# Designing a nanobody against a Bacillus glutaredoxin domain-containing protein

The target was a glutaredoxin domain-containing protein from Bacillus.

Target sequence: MKKIITVYGSDNCQFCIMLKIWLEKNGIKYAMKDVNQNDVKIEFQTYNAQGIPLIIIKDLETRTEQKIVGFNEERLKNAIIK

Starting nanobody, numbered sequentially along the chain: QVQLQESGGGLVQPGGSLRLSCAASGFTFSDSMMNWVRQAPGEGREWVSSISSSGKYTYYADSVKGRFTIARDNVKNTLYLLMDSLKSDDTAVYYCARIDDNGYSSSSAYDSWGQGTQVTVSS

A model of the two together, with the target as the first chain:
């Protein structure tokens, strides 16, 4: 399965830290983008998310993209692992 | 109506161990993620550890990882924090807390707190 997972977040955000731990415990590769960096902040704002973490899941096989705002184990499991 | 009561704090020497407990009532404990948060004198509250409602997933701040263990007993409605290898930097009031399950940072709204229990690592 080819999914590209990008996380917009911050190192001092509790839910961002929890998300990283969950992804790593489940062997899920991801790219972290720090919203405190100016170019990342501009990119993040285009999504109009309510907060961080913002998780973007691109499925390369189906050419679909899913957006999840916030850390919720059940939603993430359903979106990434199935 | 939610009640959280911490206990088990005390004075301990560096390298020592403590077990904190939090008795919970007034809500369905087994449906809630639970958290330990601490506050050192003159500082803001610092997240320490979280545990999923079932206990399957545990989460730790970098400052305590490898030294602290969070656990829960959903039959007794009790949250625990086992603290090993204690350091002076661990001196704080420790609170158990329930969090709103929105999961994003624009409001880290812990919606219920205990009264706290003091942990002092001797200097």
């Amino acid at each position: 399965m080819k999914k590209i997972i990008t996380v917009y977040g911050s190192d001092n955000c509790q839910f961002c830290i929890m998300l990283k731990i969950w992804l790593e415990k489940n062997g899920i590769k991801y790219a972290m983008k720090d919203v405190n960096q100016n170019d990342v902040k501009i990119e993040f704002q285009t999504y109009n998310a309510q907060g961080i973490p913002l998780i973007i899941i691109k499925d390369l096989e189906t050419r679909t993209e899913q957006k999840i705002v916030g850390f919720n184990e059940e939603r993430l499991k359903n979106a990434i692992i199935k | 109506q939610v009640q959280l009561q911490e206990s088990g704090g005390g004075l301990v020497q560096p390298g020592g161990s403590l077990r904190l407990s939090c008795a919970a009532s007034g809500f369905t404990f087994s449906d809630s993620m639970m958290n330990w948060v601490r506050q050192a004198p003159g500082e803001g509250r610092e997240w320490v550890s979280s545990i999923s409602s079932s206990g399957k997933y545990t989460y730790y701040a970098d400052s305590v990882k490898g030294r602290f263990t969070i656990a829960r007993d959903n039959v007794k409605n009790t949250l625990y924090l086992l603290m090993d290898s204690l350091k002076s930097d661990d001196t704080a009031v420790y609170y158990c807390a329930r969090i709103d399950d929105n999961g994003y940072s624009s409001s880290s709204a812990y919606d219920s707190w205990g009264q706290g229990t003091q942990v002092t690592v001797s200097s």

None of these binders was made or assayed, and all structures and binding effects are computed predictions.

## Trial 1. Glutamate in place of Tyr59

Our calculations indicated that glutamate in place of Tyr59, in the binder's CDR2, disfavored complex formation. The tyrosine had rested against the target's Met18, Ile21 and Phe71 and hydrogen-bonded to Glu73, whereas the mutant could not be placed reliably. A carboxylate probably suited neither the hydrophobic patch nor its acidic neighbor. The starting design was kept.

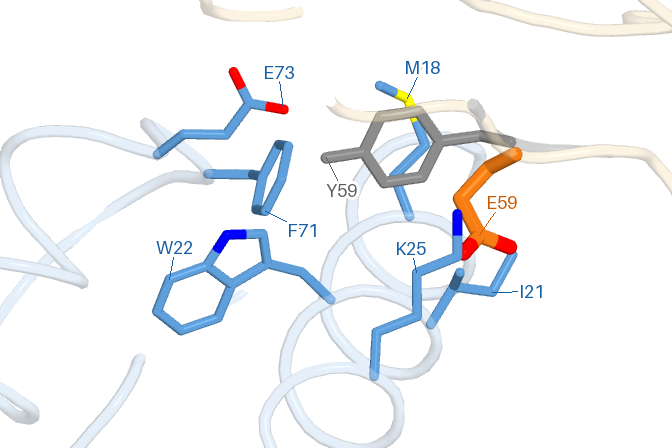
Glutamate (orange) in place of Tyr59 (gray), laid onto the earlier pose, with target Met18, Ile21, Trp22, Lys25, Phe71 and Glu73 in blue. Dashes in these pictures mark polar contacts in a single prediction; only those that persist from model to model count as bonds in the text.

## Trial 2. Tyrosine in place of Ala109

According to the model, tyrosine in place of Ala109, in CDR3, likely had little effect on binding. Neither side chain made a lasting contact with the target, so the added ring apparently found nothing to engage. The mutation was not kept.

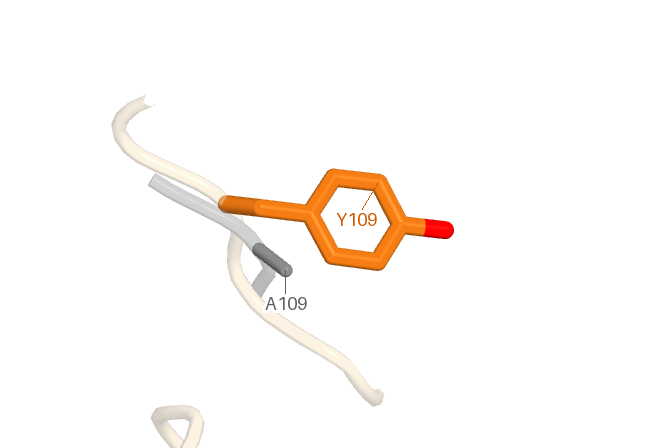
Tyrosine in place of Ala109, with no target residue near enough to draw.

## Trial 3. Aspartate in place of Asn102

Predicted binding with aspartate in place of Asn102, in CDR3, was stronger. The asparagine had grazed the target's Gly70, while the aspartate lightly touched Phe71 and Arg75, suggesting a useful attraction to the arginine's positive charge. Hydrogen bonds also appeared from binder Tyr57 to target Asn26 and from binder Ser105 to the backbone of target Ile52. This became the best design so far.

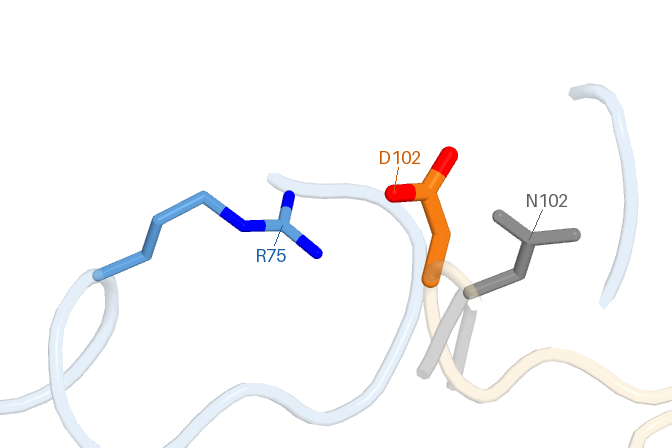
Aspartate in place of Asn102, with target Arg75.

## Trial 4. Phenylalanine in place of Tyr57

The computed change in binding for phenylalanine in place of Tyr57, in CDR2, was a decrease. Tyrosine had lain against the target's Trp22 and Lys25 and hydrogen-bonded to Asn26. Phenylalanine met Trp22 and Glu73 but had no hydroxyl for that bond, which may explain the loss. Binder Ser105 also lost a hydrogen bond to the backbone of target Ile52. Tyr57 stayed.

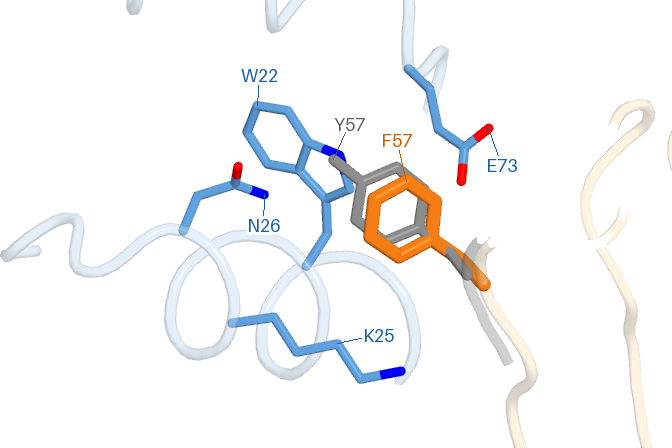
Phenylalanine in place of Tyr57, with target Trp22, Lys25, Asn26 and Glu73.

## Trial 5. Leucine in place of Tyr59

The binder with leucine in place of Tyr59 was predicted to fall far short of the best design so far. Tyrosine had contacted the target's Met18, Ile21, Trp22 and Phe71 while hydrogen-bonding to Glu73; leucine gave no dependable pose. Hydrophobicity alone seemed unable to replace the ring's reach and its hydroxyl, and the mutation was dropped.

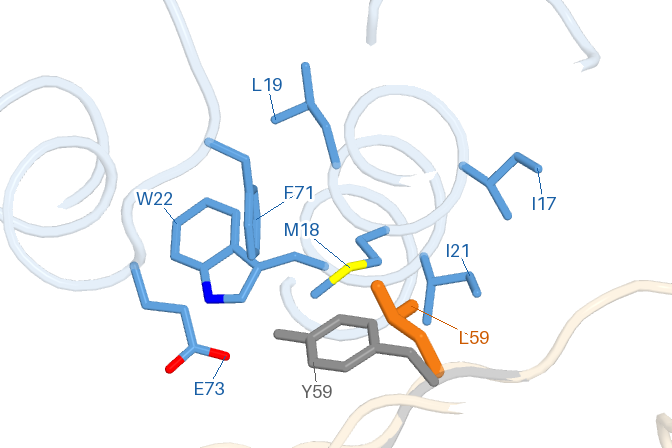
Leucine in place of Tyr59, laid onto the earlier pose, with target residues including Met18, Ile21, Trp22, Phe71 and Glu73.

## Trial 6. Arginine in place of Tyr57

For arginine in place of Tyr57, the predicted verdict was a large loss. The tyrosine's contacts with target Trp22, Lys25 and Asn26 gave way to an uncertain binding mode. A flexible, positive side chain may have fitted poorly against Trp22 and been repelled by Lys25. Tyrosine was retained.

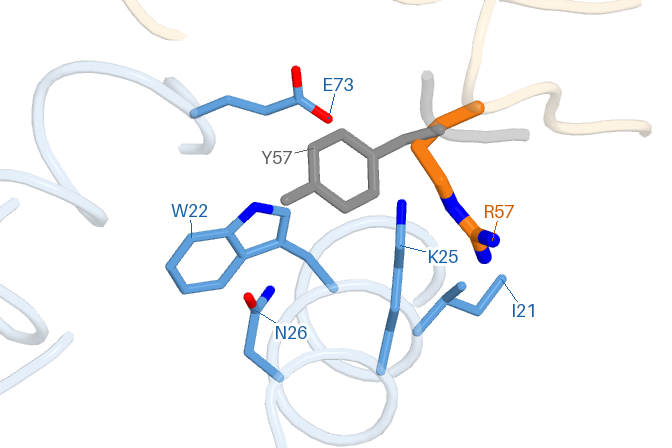
Arginine in place of Tyr57, with target Ile21, Trp22, Lys25, Asn26 and Glu73.

## Trial 7. Aspartate in place of Lys56

Our calculations indicated that aspartate in place of Lys56, in CDR2, favored complex formation. Neither residue consistently touched the target, so direct contacts did not explain the gain, although an acid might suit the target's net positive charge.

CDR3 contacts also shifted. Binder Asp102 gained a backbone hydrogen bond to target Asn72, and binder Tyr104 took over from Gly103 in pairing with the backbone of target Phe71. That tyrosine also left the target's Gln50 and Val69 for Phe15. The mutation was carried forward.

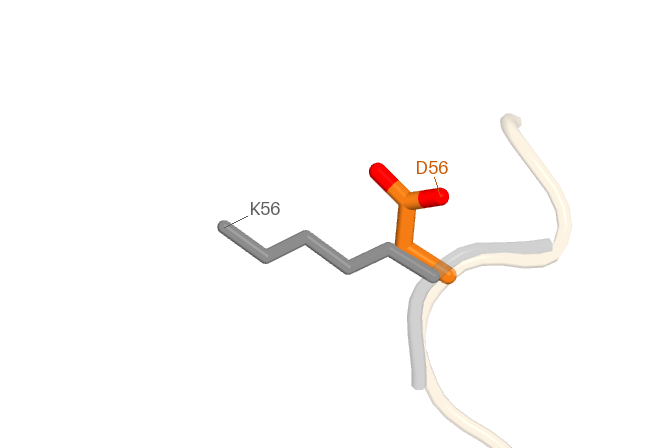
Aspartate in place of Lys56, with no target residue near enough to draw.

## Trial 8. Leucine in place of Met33, asparagine in place of Asp102

According to the model, leucine in place of Met33, in CDR1, together with asparagine in place of Asp102, likely diminished binding. Leucine preserved methionine's contact with target Met18. Aspartate had made a salt bridge with target Arg75 and a backbone hydrogen bond to Asn72, whereas asparagine only brushed Val69, Gly70 and Phe71. Binder Ser106 lost its backbone pairing with target Ile52, and the pairing with target Phe71 returned to binder Gly103.

Losing the charge was a plausible cause, in line with trial 3, but the two mutations were not separated here. Neither was kept.

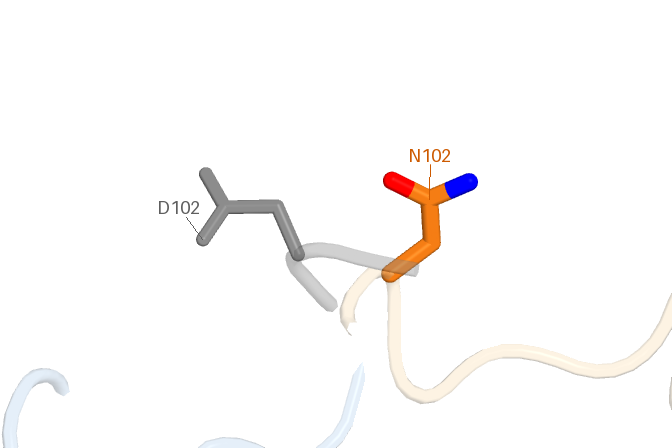
Asparagine in place of Asp102, with the old binder laid onto the new pose and no target residue near enough to draw.

## Trial 9. Leucine in place of Tyr59

With leucine in place of Tyr59, now alongside Asp56, the binder was predicted to greatly underperform the best design so far. Tyrosine had covered the target's Met18, Ile21 and Phe71 and bonded to Glu73, and leucine again yielded no trustworthy complex. Asp56 apparently did not lessen the binder's reliance on Tyr59, which stayed.

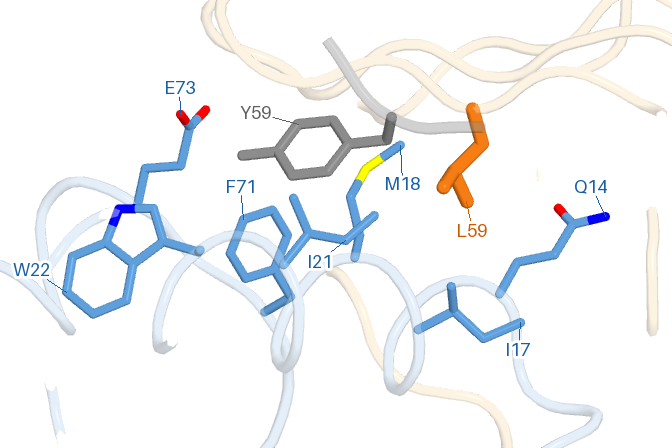
Leucine in place of Tyr59, with target residues including Met18, Ile21, Trp22, Phe71 and Glu73.

## Trial 10. Serine in place of Asn35, glycine in place of Asp100

For serine in place of Asn35, in CDR1, and glycine in place of Asp100, in CDR3, the computed change in binding was an increase. Asparagine had hydrogen-bonded to target Gln14, which serine scarcely reached, and binder Ser50 also lost its bond to that glutamine. Binder position 100 had no persistent target contact before or after.

Elsewhere, binder Met33 gained contact with target Glu73, and binder Gly103 paired again with the backbone of target Phe71. Binder Asp102 traded its backbone bond to target Asn72 for packing, while binder Tyr104 left target Phe15. The smaller residues may have let the loops settle differently, but neither could be credited alone. Both were carried forward.

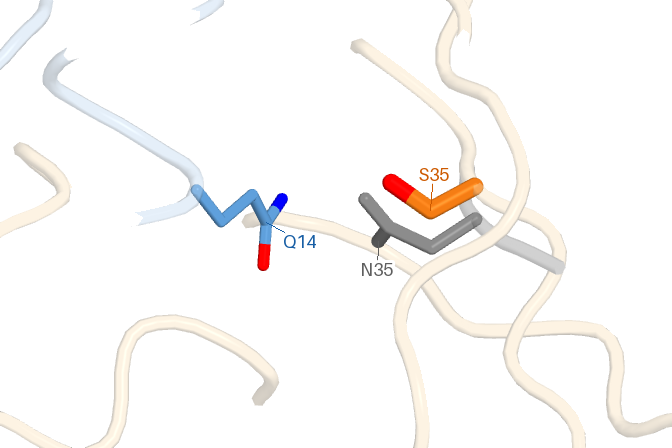
Serine in place of Asn35, with target Gln14.

## Trial 11. Asparagine in place of Ser35, tyrosine in place of Ala109

Predicted binding with asparagine in place of Ser35 and tyrosine in place of Ala109 was weaker. Binder Asn35 and Ser50 regained their hydrogen bonds to target Gln14. However, Ala109 had by now settled against target Phe15, a contact the tyrosine did not maintain, and binder Asp102 lost its hold on target Asn72.

Restoring hydrogen bonds thus did not guarantee a better design. Because the surroundings had changed since trial 2, either mutation could have been responsible. Both were dropped.

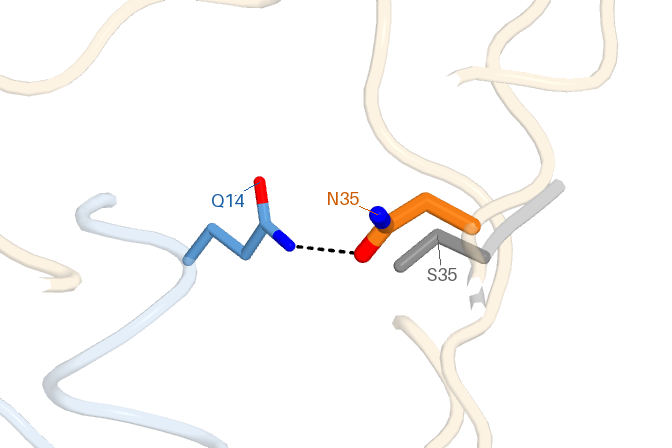
Asparagine in place of Ser35, with target Gln14.

## Trial 12. Leucine in place of Ser50, valine in place of Gly103

For leucine in place of Ser50, in CDR2, and valine in place of Gly103, in CDR3, the predicted verdict was a large loss. Serine had sat against target Met18, and glycine had paired with the backbone of target Phe71. The mutant had no reliable placement. Added bulk may have crowded either site, or the branched valine may have distorted the loop. Neither was kept.

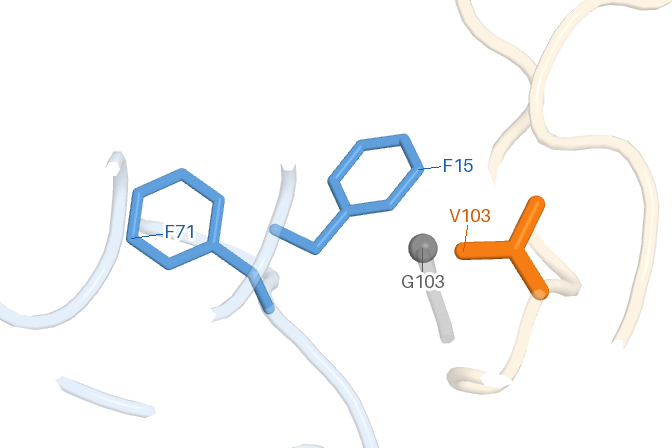
Valine in place of Gly103, laid onto the earlier pose, with target Phe15 and Phe71.

## Trial 13. Glycine in place of Ser52, glutamate in place of Ser105

Our calculations indicated that glycine in place of Ser52, in CDR2, with glutamate in place of Ser105, in CDR3, favored complex formation. Binder position 52 only skimmed target Glu73 before and after. Glutamate gave up Ser105's hydrogen bonds to the backbone of target Ile52 and lay against target Phe15, perhaps through its methylene groups.

Binder Asp101 and Asp102 gained backbone hydrogen bonds to target Arg75, while Asp102 left target Asn72 and binder Met33 left target Met18. The benefit may have come from this rearrangement, though neither mutation was tried alone. Both were carried forward.

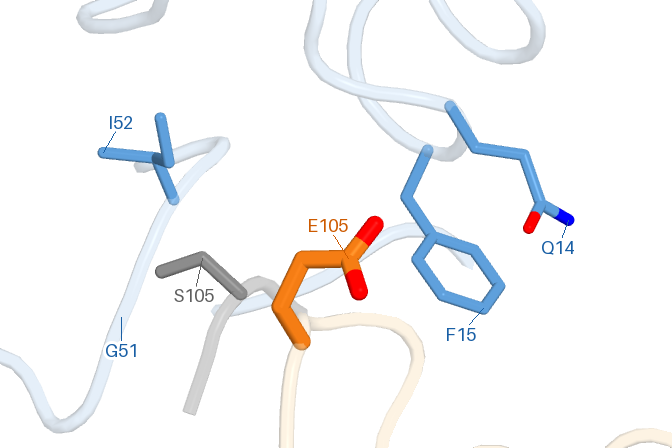
Glutamate in place of Ser105, with target Gln14, Phe15, Gly51 and Ile52.

## Trial 14. Glycine in place of Ser50

According to the model, glycine in place of Ser50 likely left binding about the same. Serine's contact with target Met18 disappeared, but binder Ile99 reached that methionine, possibly compensating. Binder Glu105 also gained contact with target Cys13 and a hydrogen bond to the backbone of Gln14. Serine was retained.

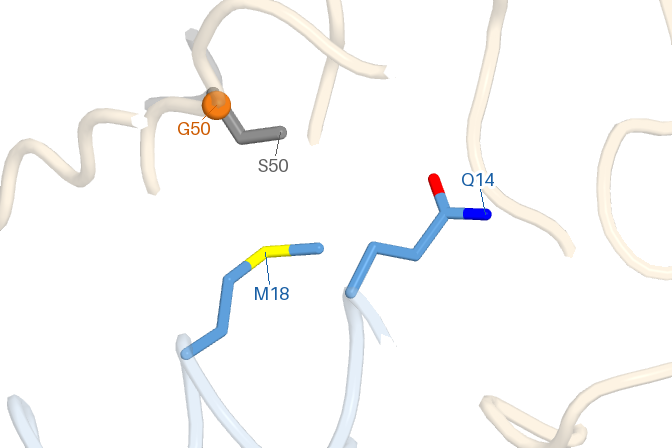
Glycine in place of Ser50, with target Gln14 and Met18.

## Trial 15. Leucine in place of Met33, tyrosine in place of Gly103

Predicted binding with leucine in place of Met33 and tyrosine in place of Gly103 was much weaker. Methionine had touched target Phe71 and Glu73, while leucine touched Met18 and Phe71. Tyrosine kept glycine's backbone pairing with target Phe71 and added packing against Phe71 and Asn72. However, binder Asp101 and Asp102 lost their backbone bonds to target Arg75, and binder Tyr104 left target Gly70. This trial alone could not assign the loss to either mutation, and both were dropped.

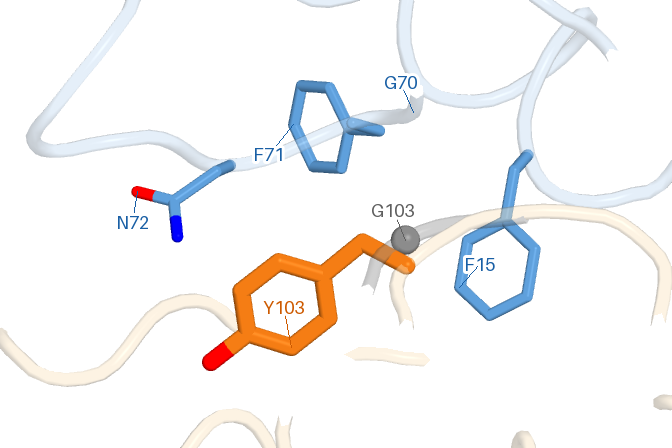
Tyrosine in place of Gly103, with target Phe15, Gly70, Phe71 and Asn72.

## Trial 16. Tyrosine in place of Gly103

For tyrosine in place of Gly103 alone, the computed change in binding was a large decrease. The backbone bond to target Phe71 survived and the ring met Gly70, Phe71 and Asn72, but neighboring binder residues lost the same contacts with target Arg75 and Gly70. Tyrosine was therefore enough for a large loss without Leu33, probably because the loop needed glycine's small size or flexibility. Gly103 stayed.

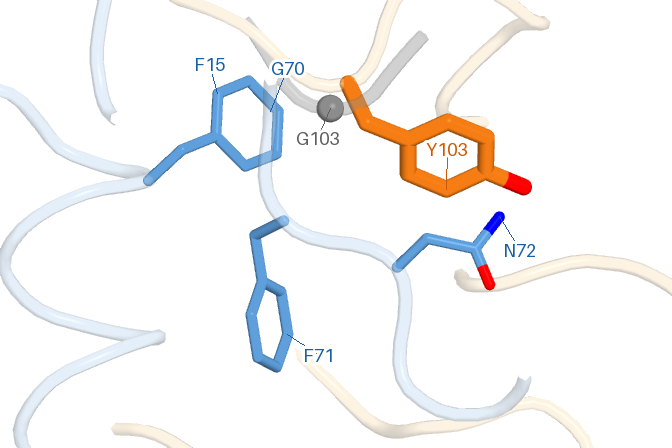
Tyrosine in place of Gly103, beside target Phe15, Gly70, Phe71 and Asn72.

## Trial 17. Glutamine in place of Gly52

The binder with glutamine in place of Gly52 was predicted to trail the best design so far by a wide margin. Glycine had hardly reached target Glu73, whereas glutamine pressed against it and formed a hydrogen bond. Meanwhile, binder Tyr59 lost its own bond to Glu73, and binder Tyr57 lost packing against target Asn26. The longer side chain may have displaced more valuable interactions than it supplied, and it was not kept.

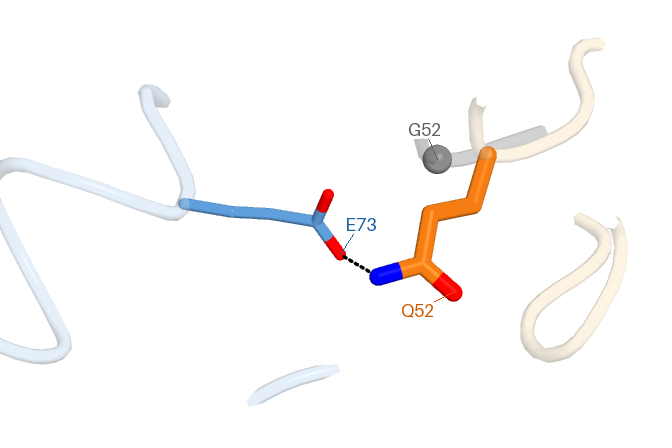
Glutamine in place of Gly52, with target Glu73.

## The final design

The best design overall came from trial 13 and was predicted to bind far better than the starting nanobody, with a confidently modelled interface. It carried Ser35, Gly52, Asp56, Gly100, Asp102 and Glu105.

Final sequence: QVQLQESGGGLVQPGGSLRLSCAASGFTFSDSMMSWVRQAPGEGREWVSSIGSSGDYTYYADSVKGRFTIARDNVKNTLYLLMDSLKSDDTAVYYCARIGDDGYESSSAYDSWGQGTQVTVSS

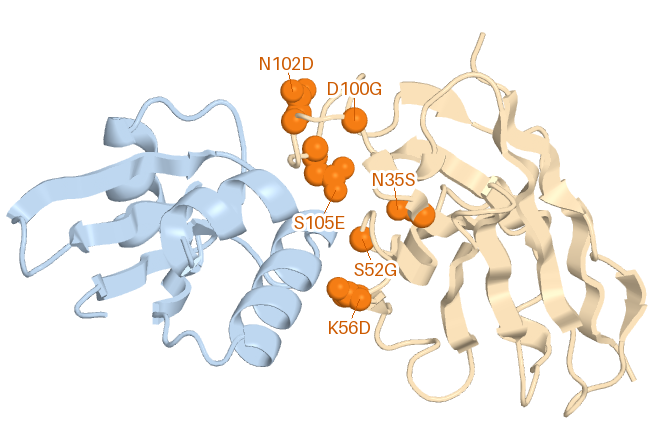
The final complex, with the target in pale blue, the binder in pale orange and side chains that differ from the start as orange spheres.

## What this target wants from a binder

The predictions favored tyrosines at binder positions 57 and 59, each combining aromatic packing with a hydrogen bond. Tyr59 covered the target's Met18, Ile21, Trp22 and Phe71 and bonded to Glu73, while Tyr57 lay along target Trp22 and Lys25 and bonded to Asn26. Binder Trp47, Thr58, Ile99 and Tyr110 also contacted the helical stretch from target Gln14 to Lys25, but were never varied.

In CDR3, the predictions favored glycine at 103 against the backbone of target Phe71 and aspartate at 102 near target Arg75. Aspartate also outperformed lysine at binder position 56, without direct contact. Ser35 with Gly100, and Gly52 with Glu105, were supported only as pairs. Small residues suited binder position 50, beside target Met18, and position 109, beside target Phe15.

The predictions disfavored replacing either CDR2 tyrosine or adding bulk at binder positions 52 and 103. Larger side chains there could make new contacts, yet the designs fared far worse as neighboring interactions were lost.